# Reading the interface of an MreC minibinder

A lysine on one strand of MreC, a bacterial cell shape-determining protein, is the most distinctive residue of this site, because it offers a binder both a charged tip and a greasy stem. Around it lie tyrosines, aliphatic side chains and loops with polar and charged residues. The starting design, a 74-residue minibinder, faces this surface with helices 1 and 4.

Target sequence: MQNIWLTRMSHRTMAFLWGSGETVRSQFQLDRLNRDLQAENARLQERLRAYERRDVAQEELDRMAEREAASYRFTPATVVKMSRNRTRNYIILNKGSEDGIRPQSGIISDRGVVGIVEAVDRHYAYGLTLMNPEMSVGARLGRTDIVAPLSWDGRGTGRAILRDLPPHYEITPGDTVRTSGYSTIFPPGLPIGVTGDARLVDGSTLQVEVFLFQDFAALRYVTVVENLERTEILSLEEKTEDAR

Starting binder: SNEEKRDIIEEIVKHSDEMNEDDIEEIKRRARRLARGDKQLEDDVEKAIQYFDDGDNDEGFVLLVIAFIKFLKQ

Backbone model:
């Protein structure tokens, strides 16, 4: 399990380096790419060293993973259809209510966040992907306590936008973005992507580009993650409403 | 019938990559027939059919499946 995580990060780094020669065609793009690669490499190396040296921290991480597994149910599924248009993107899974899939469950892959289940039928479910502007996920920036909504702005595949950040916060390009756990749909700490450029919007909030780890072009296998504590709360609310 | 609505979902999911133009016209007819009586489902089906008419069959199929799943979850 931990080897798969490290291997996935290594493959992402290699894919970024080999992904497209076109990303390095200009001096400005080359300078930005070089900074992004250097920052990402340094962060990966720091995490590997810290992980390898901290046997006590490893035991704490293992206990956290056990707690997350007890709070979430994971259901593997296959993508049977997925839209790939320019404006709103959906995903259809071969699992439905007979498989225990519930609305408002998270959809993840080995590369990170994919989407959120919107509705279920007996054998099939559909959801929104991160390439749908109506999907938003609570994200944490780097090692900070800064949490902000992340959503797609409808422009460019493989990118999303962190919104509503403090207007004077200084962004380090290449910082890791992960789920915050704030929305309760996803476990905290799931990978989303790395930061890029920041812009000030209307003089009041900062928006930051995020280059997603998830590749939507070749997605076939996913896992549906259900928050068992959230499901129990919603079920109690429904029973109370019906009893009135 | 809701079983017929589930049948059209199954047909699209399993066989849409093999459908020719005649098959697509039959899917459109079935979808319209199955949507009668529910305004929202009729609107959703007609939106999906517009993609077929524009030659974007993959999007049409996805939107048809979504329309029927949304209806059946009610």
């Amino acid at each position: 399990m931990q080897n798969i995580w490290l291997t996935r990060m290594s493959h992402r780094t290699m894919a970024f380096l080999w992904g497209s020669g076109e990303t390095v065609r200009s001096q400005f793009q080359l300078d930005r790419l070089n900074r992004d690669l250097q920052a990402e490499n340094a962060r990966l190396q720091e995490r590997l060293r810290a992980y390898e040296r901290r046997d006590v921290a490893q035991e704490e991480l293992d206990r956290m993973a056990e707690r997350e597994a007890a709070s979430y149910r994971f259901t593997p599924a296959t993508v049977v259809k997925m839209s790939r248009n320019r404006t709103r993107n959906y995903i259809i899974l071969n699992k439905g209510s007979e498989d225990g899939i519930r609305p408002q469950s998270g959809i993840i892959s080995d590369r990170g966040v994919v989407g959120i289940v919107e509705a279920v039928d007996r054998h099939y479910a559909y959801g929104l992907t991160l390439m749908n502007p109506e999907m938003s996920v609570g994200a944490r920036l780097g090692r900070t306590d800064i949490v902000a909504p992340l959503s797609w702005d409808g422009r460019g595949t493989g990118r999303a936008i962190l919104r509503d950040l403090p207007p004077h916060y200084e962004i380090t390009p290449g910082d890791t973005v992960r789920t915050s756990g704030y929305s309760t749909i996803f476990p905290p700490g799931l990978p989303i992507g790395v930061t890029g450029d920041a812009r000030l919007v209307d003089g009041s909030t900062l928006q930051v580009e995020v280059f997603l780890f998830q590749d939507f072009a070749a997605l076939r296998y996913v896992t549906v993650v259900e928050n068992l504590e959230r499901t129990e709360i919603l079920s109690l609310e429904e029973k109370t409403e019906d009893a009135r | 019938s809701n079983e017929e609505k589930r049948d059209i979902i199954e047909e699209i999911v399993k066989h849409s990559d093999e459908m020719n133009e005649d098959d697509i016209e039959e899917i459109k007819r079935r979808a319209r027939r199955l949507a009668r009586g529910d305004k929202q489902l009729e609107d959703d089906v007609e939106k999906a059919i517009q993609y077929f008419d524009d030659g974007d069959n993959d999007e049409g199929f996805v939107l048809l499946v979504i329309a029927f799943i949304k209806f059946l979850k009610q």

All structures and binding effects here are computed estimates that would take experiments to confirm. Each round mutates the current lead, initially the starting design, and is judged against it. Residues numbered 80 and above belong to MreC, and the lower numbers mentioned belong to the binder.

## Round 1: V62L

Binder V62, on helix 4, rests against target K81. With leucine in its place, affinity for MreC is predicted to fall sharply.

The variant has no reliable bound structure to inspect. Leucine is just as hydrophobic in character but reaches farther, so the likely problem is shape.

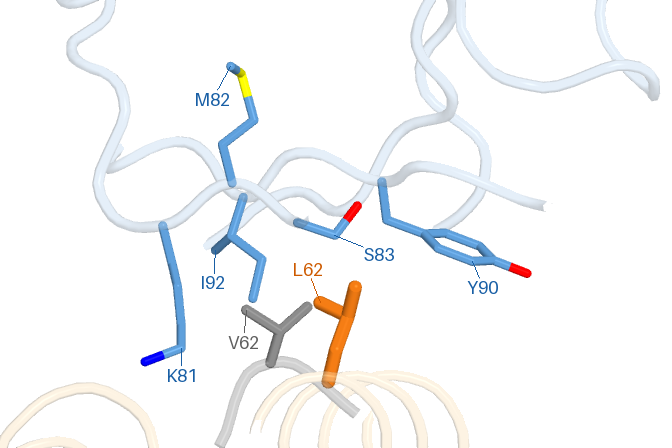
V62L near target K81, M82 and Y90, with the old side chain in gray, the new one in orange and target residues in blue. These views use one predicted model apiece and draw its polar contacts as dashes; a bond that most other predictions lack is treated as absent in the text.

## Round 2: V13W and K70F

V13 on helix 1 sits against target V80 and Y124, while K70 on helix 4 leans on Y126. The predicted verdict on the pair is a large setback.

The binder can no longer be placed with confidence. Tryptophan may overfill the valine's space, and phenylalanine lacks lysine's flexibility and charge, but this round cannot separate the two effects.

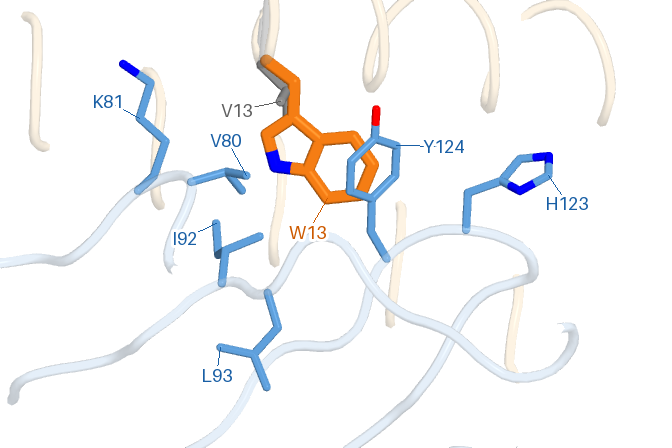
V13W overlaid on the earlier pose, near target V80, K81 and Y124.

## Round 3: V13Y and K73W

Tyrosine replaces the valine touching V80 and Y124, and tryptophan replaces K73, which meets target A119 at the end of helix 4. This variant is expected to bind far more loosely.

Its contacts are uncertain. Both mutations introduce bulky rings, so crowding at either position is plausible.

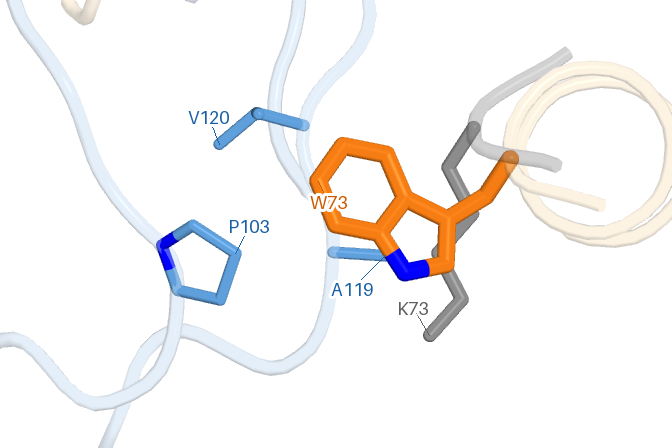
K73W superimposed on the earlier pose, beside target P103, A119 and V120.

## Round 4: V13L and E59N

V13, the partner of V80 and Y124, now becomes leucine, while E59 on helix 4, hydrogen-bonded to target N85, becomes asparagine. Modelled engagement of MreC wanes dramatically.

No dependable complex emerges. Leucine branches farther from the backbone than valine, and asparagine is shorter than glutamate and uncharged. Either change could spoil the fit.

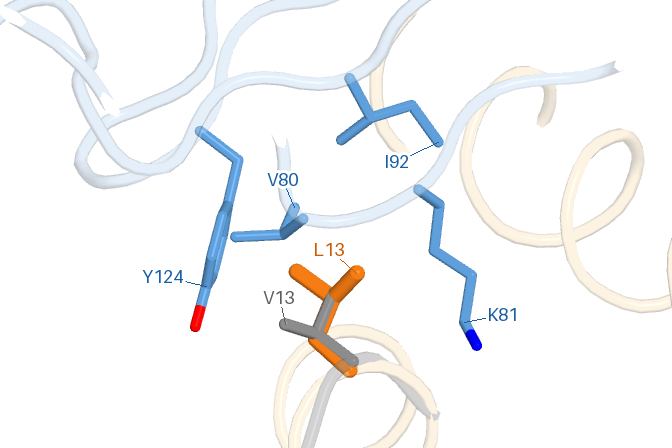
V13L placed on the earlier pose, with target V80, I92 and Y124.

## Round 5: V62W

Tryptophan takes over from the valine lying against target K81. With this mutation, computed affinity drops steeply.

The binding geometry is unresolved. Since leucine also fares badly here, the natural inference is that helix 4 runs too close to the target for a larger side chain.

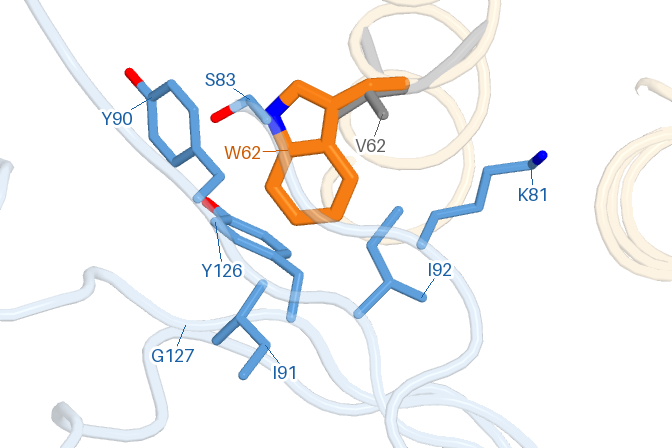
V62W overlaid on the earlier pose, among target K81, Y90, I92 and Y126.

## Round 6: E3Q and V13T

E3 on helix 1 forms a salt bridge with target R122, and V13 contacts V80 and Y124. Taken together, the two mutations are a major predicted setback.

There is no trustworthy structure, but neither mutation adds bulk. Glutamine removes the charge facing R122, and threonine puts a hydroxyl where valine offers a methyl. Lost attraction, misplaced polarity or both may be responsible.

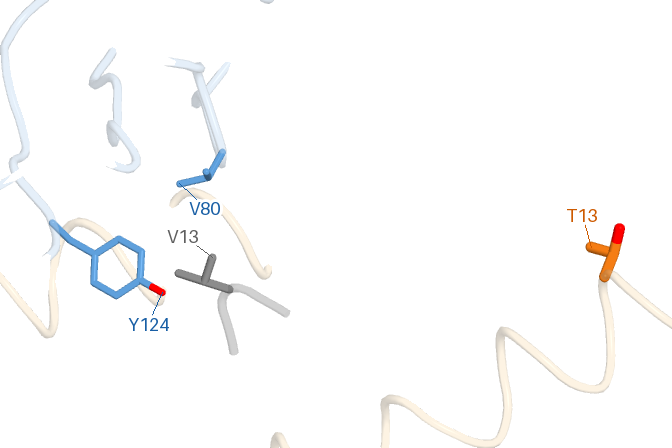
V13T set onto the earlier pose, next to target V80 and Y124.

## Round 7: V65M

V65 on helix 4 makes a hydrophobic contact with target I92. The methionine version is predicted to hold MreC much more loosely.

It settles into no convincing orientation. A long, flexible chain may fit poorly where a compact valine already reaches the target strand.

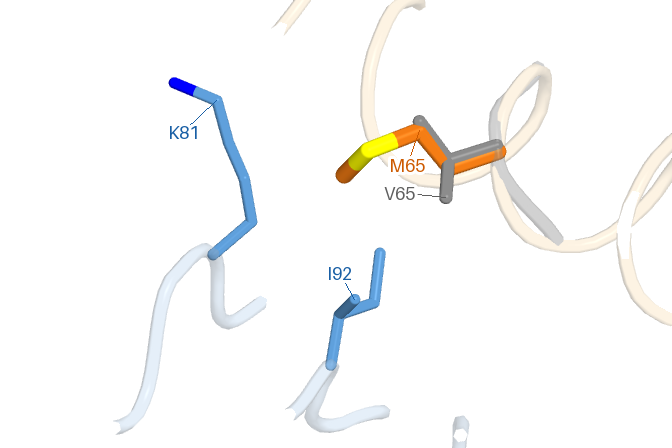
V65M superimposed on the earlier pose, facing target K81 and I92.

## Round 8: V62I and K70A

V62, against target K81, gains a carbon, while K70, against Y126, is trimmed to alanine. Predicted engagement weakens, though less severely than in the preceding rounds, and the starting design remains the current lead.

The bound arrangement is again doubtful. Isoleucine keeps valine's branching but may still be too large, and alanine probably gives up the contact with Y126. Neither is tested alone.

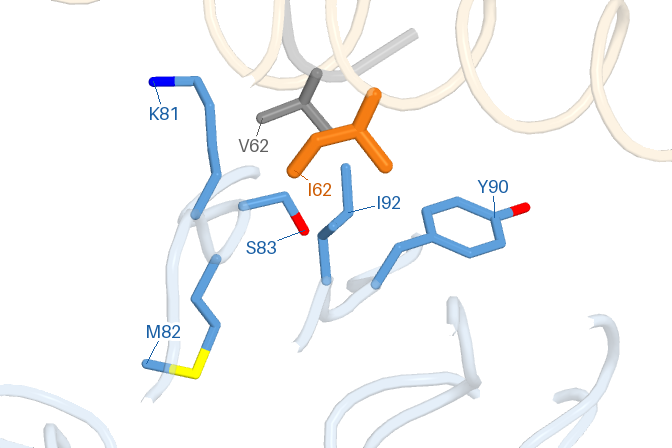
V62I with target K81, M82, S83, Y90 and I92.

## Round 9: I9V and S16L

On helix 1, I9 lies against target Y124 and S16 hydrogen-bonds to K81. With both mutated, affinity is expected to decrease greatly.

No contacts can be assigned reliably. Valine may fall short of the tyrosine, and a leucine side chain cannot make serine's hydrogen bond, so there are suspects at both positions.

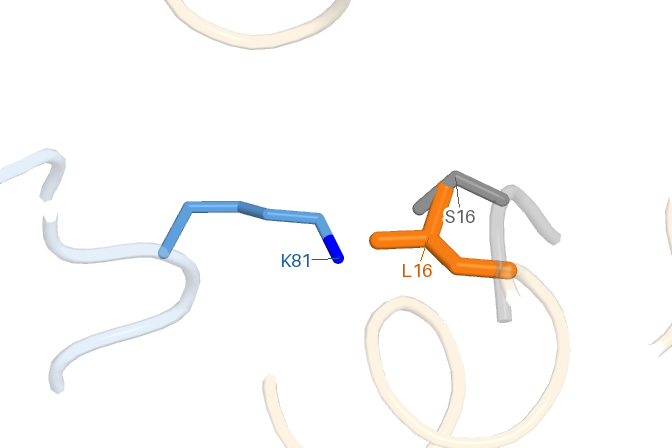
S16L placed on the earlier pose, beside target K81.

## Round 10: V13Y

This time the valine touching V80 and Y124 becomes tyrosine with no accompanying mutation. The computed result is a severe setback.

The complex is poorly defined, probably because the ring does not fit the valine's niche. V13Y is therefore enough to account for a loss like that in round 3, which leaves the effect of K73W unknown.

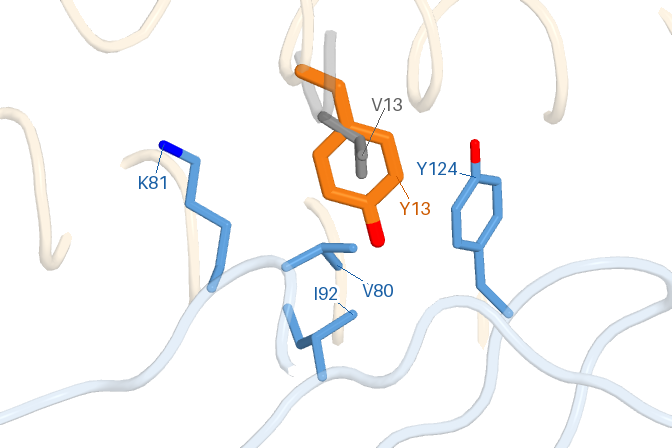
V13Y overlaid on the earlier pose, near target V80, I92 and Y124.

## Round 11: I66V

I66 on helix 4 contacts target Y90 and Y126, and valine shortens it by one carbon. This variant is predicted to bind far more tightly, and it becomes the current lead.

V66 still touches both tyrosines. Elsewhere, new packing appears between binder R6 and target D121, F61 and K81, and I69 and A125, while the salt bridge from D17 to K81 is lost. Changes spread this widely suggest that isoleucine's extra methyl props the binder away from the surface, and that valine lets it settle.

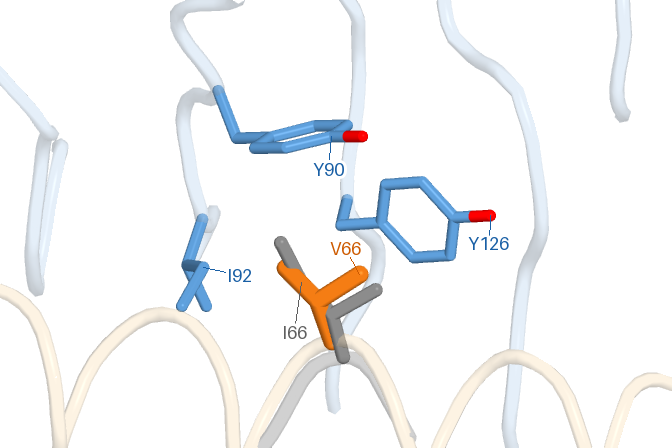
I66V beside target Y90, I92 and Y126.

## Round 12: I12V

In the current lead, I12 on helix 1 rests against target K81, and it receives the same one-carbon trim. Modelled engagement falls off sharply.

No clear binding mode remains. Isoleucine's length may be needed to reach the lysine's stem or to support the binder's own helix packing. The same substitution can evidently have opposite effects at different positions.

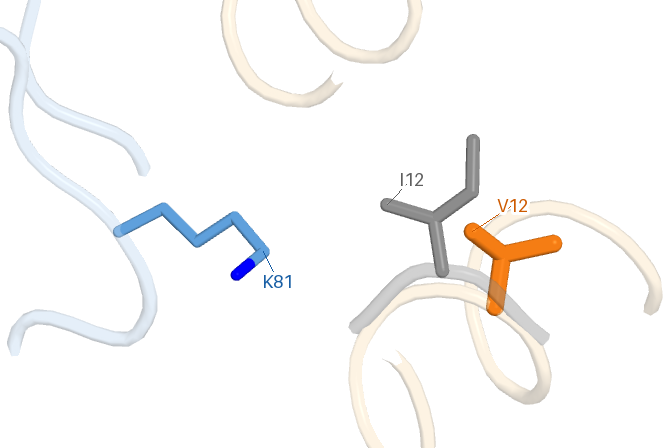
I12V set onto the earlier pose, next to target K81.

## Round 13: D58N and K73G

D58 on helix 4 has no consistent contact with MreC, while K73 touches A119. With these mutations, predicted affinity increases, and both join I66V in the current lead.

N58 hydrogen-bonds to the backbone of target M82, and G73 only grazes V120. Binder E59 gains a hydrogen bond to S83, and V62 trades a contact with S83 for one with M82. Asparagine can donate a hydrogen bond where charged aspartate cannot, which is an appealing explanation, but removing the lysine may contribute too.

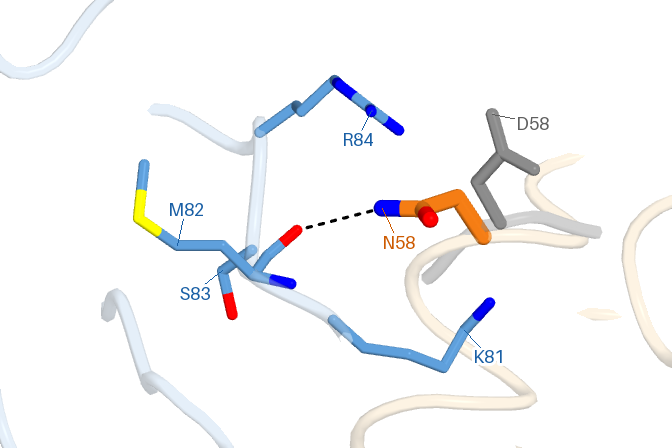
D58N alongside target K81, M82, S83 and R84.

## Round 14: E10S and K47E

E10 on helix 1 only brushes target Y124 in the current lead, and K47 on helix 3 has no lasting target contact. The pair amounts to a neutral change in predicted binding and is not carried forward.

S10 remains in marginal contact with Y124, and E47 forms a salt bridge with target R88. Such a bridge may be worth little if water competes for the charges, or the two mutations may offset each other.

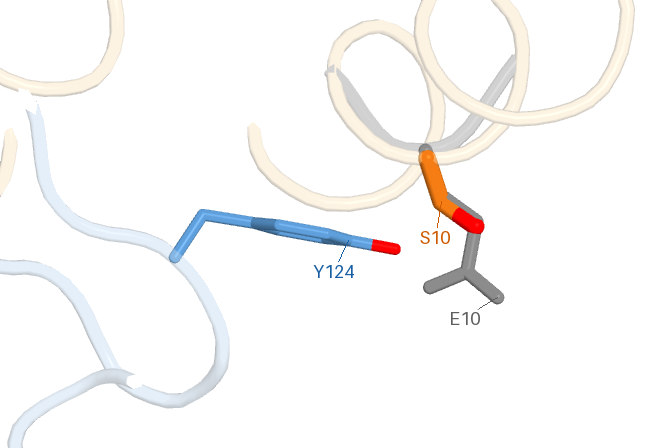
E10S beside target Y124.

## Round 15: I9V and V65Y

I9, against target Y124, shrinks to valine, while V65, against I92, grows to tyrosine. The resulting binder is expected to grip MreC much more weakly.

Its position on the target is uncertain. Crowding at position 65 would agree with V65M, but I9V also features in the loss in round 9, so the blame cannot be assigned.

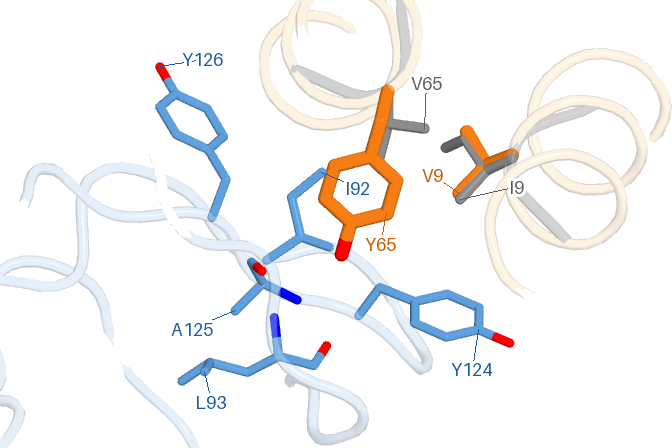
V65Y and I9V superimposed on the earlier pose, near target I92, Y124 and Y126.

## Round 16: R6W

R6 on helix 1 forms a salt bridge with target D121 and lies against both D121 and the similarly charged R122. With tryptophan here, computed engagement drops heavily.

The prediction yields no credible interface. The mutation removes a possible repulsion from R122, but arginine's flexible reach and its pairing with D121 probably matter more.

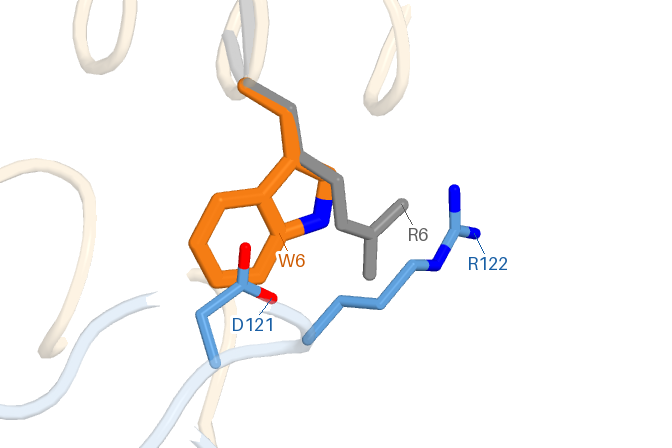
R6W placed on the earlier pose, with target D121 and R122.

## Round 17: E59H

E59 now hydrogen-bonds to target S83 and rests against N85. If it becomes histidine, affinity is predicted to decline steeply.

The new contacts cannot be read with confidence. Glutamate's length and negative charge may suit this loop, which also carries R84 and R88. That would fit round 4 as well, although E59N is not isolated there.

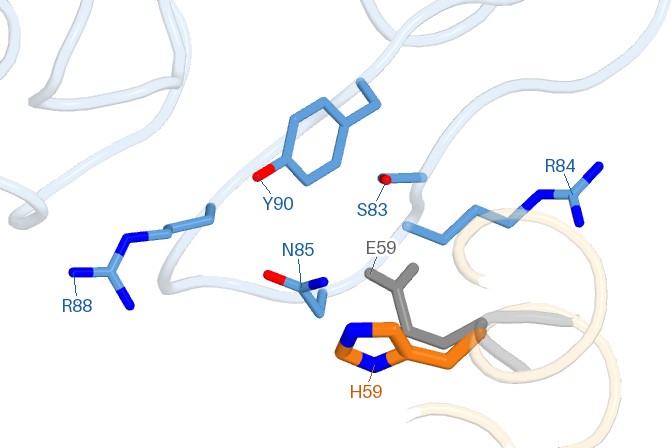
E59H overlaid on the earlier pose, near target S83, R84, N85 and R88.

## Round 18: K70F

K70, which leans on target Y126, becomes phenylalanine as a single mutation. In short, the prediction is a large setback.

No well-defined complex results, so nothing supports ring stacking with Y126. Both phenylalanine and alanine at this position appear only in poorer variants, suggesting a preference for a long, flexible, charged side chain.

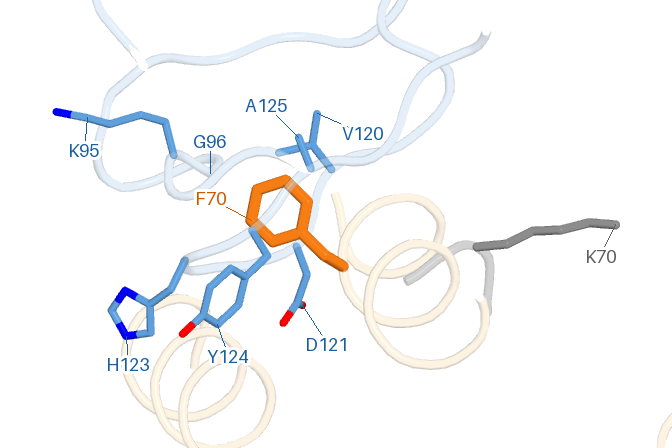
K70F set onto the earlier pose, near target V120, D121, Y124 and A125.

## The best design and what MreC wants

The top-ranked design is the one from round 13. It carries D58N, I66V and K73G, has a confidently modelled interface, and is predicted to bind far better than the start.

Final binder: SNEEKRDIIEEIVKHSDEMNEDDIEEIKRRARRLARGDKQLEDDVEKAIQYFDDGDNNEGFVLLVVAFIKFLGQ

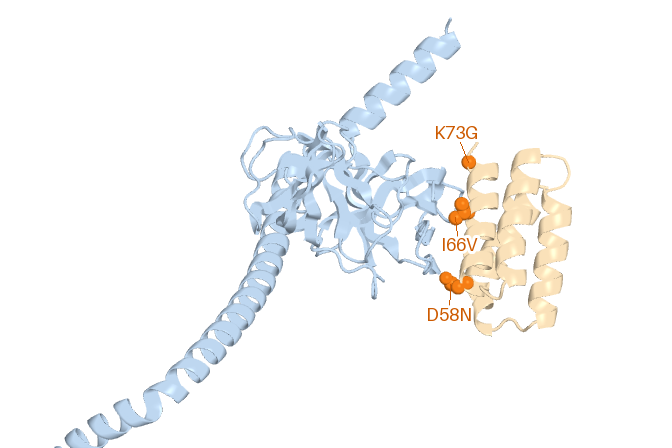
The whole final complex, with MreC in pale blue, the binder in pale orange and side chains that differ from the start as orange spheres.

The predictions favor compact hydrophobic residues at the center of the interface: V13 against target V80 and Y124, V62 against K81 and M82, V65 against I92, and V66 against Y90 and Y126. At each of these positions, valine outranks every larger residue tried. Isoleucine is preferred over valine at position 12. I9 on Y124, F61 on K81, L63 on Y90 and I69 across A119, V120 and Y124 to Y126 extend the packing, though none is tested alone.

Around that center, the predictions favor polar side chains matched to their neighbors: arginine at 6 for D121, glutamate at 59 for S83 and N85, and lysine at 70 along Y126. Asparagine at 58, reaching the M82 backbone, is favored together with glycine at 73. The best design also keeps E3 paired with R122 and S16 bonded to K81.

The predictions argue against enlarging the central valines, putting rings at positions 6, 59 or 70, and assuming that an extra salt bridge will help. What they favor on this face of MreC is a close fit, with small hydrophobic side chains in the middle and well-matched polar ones around it.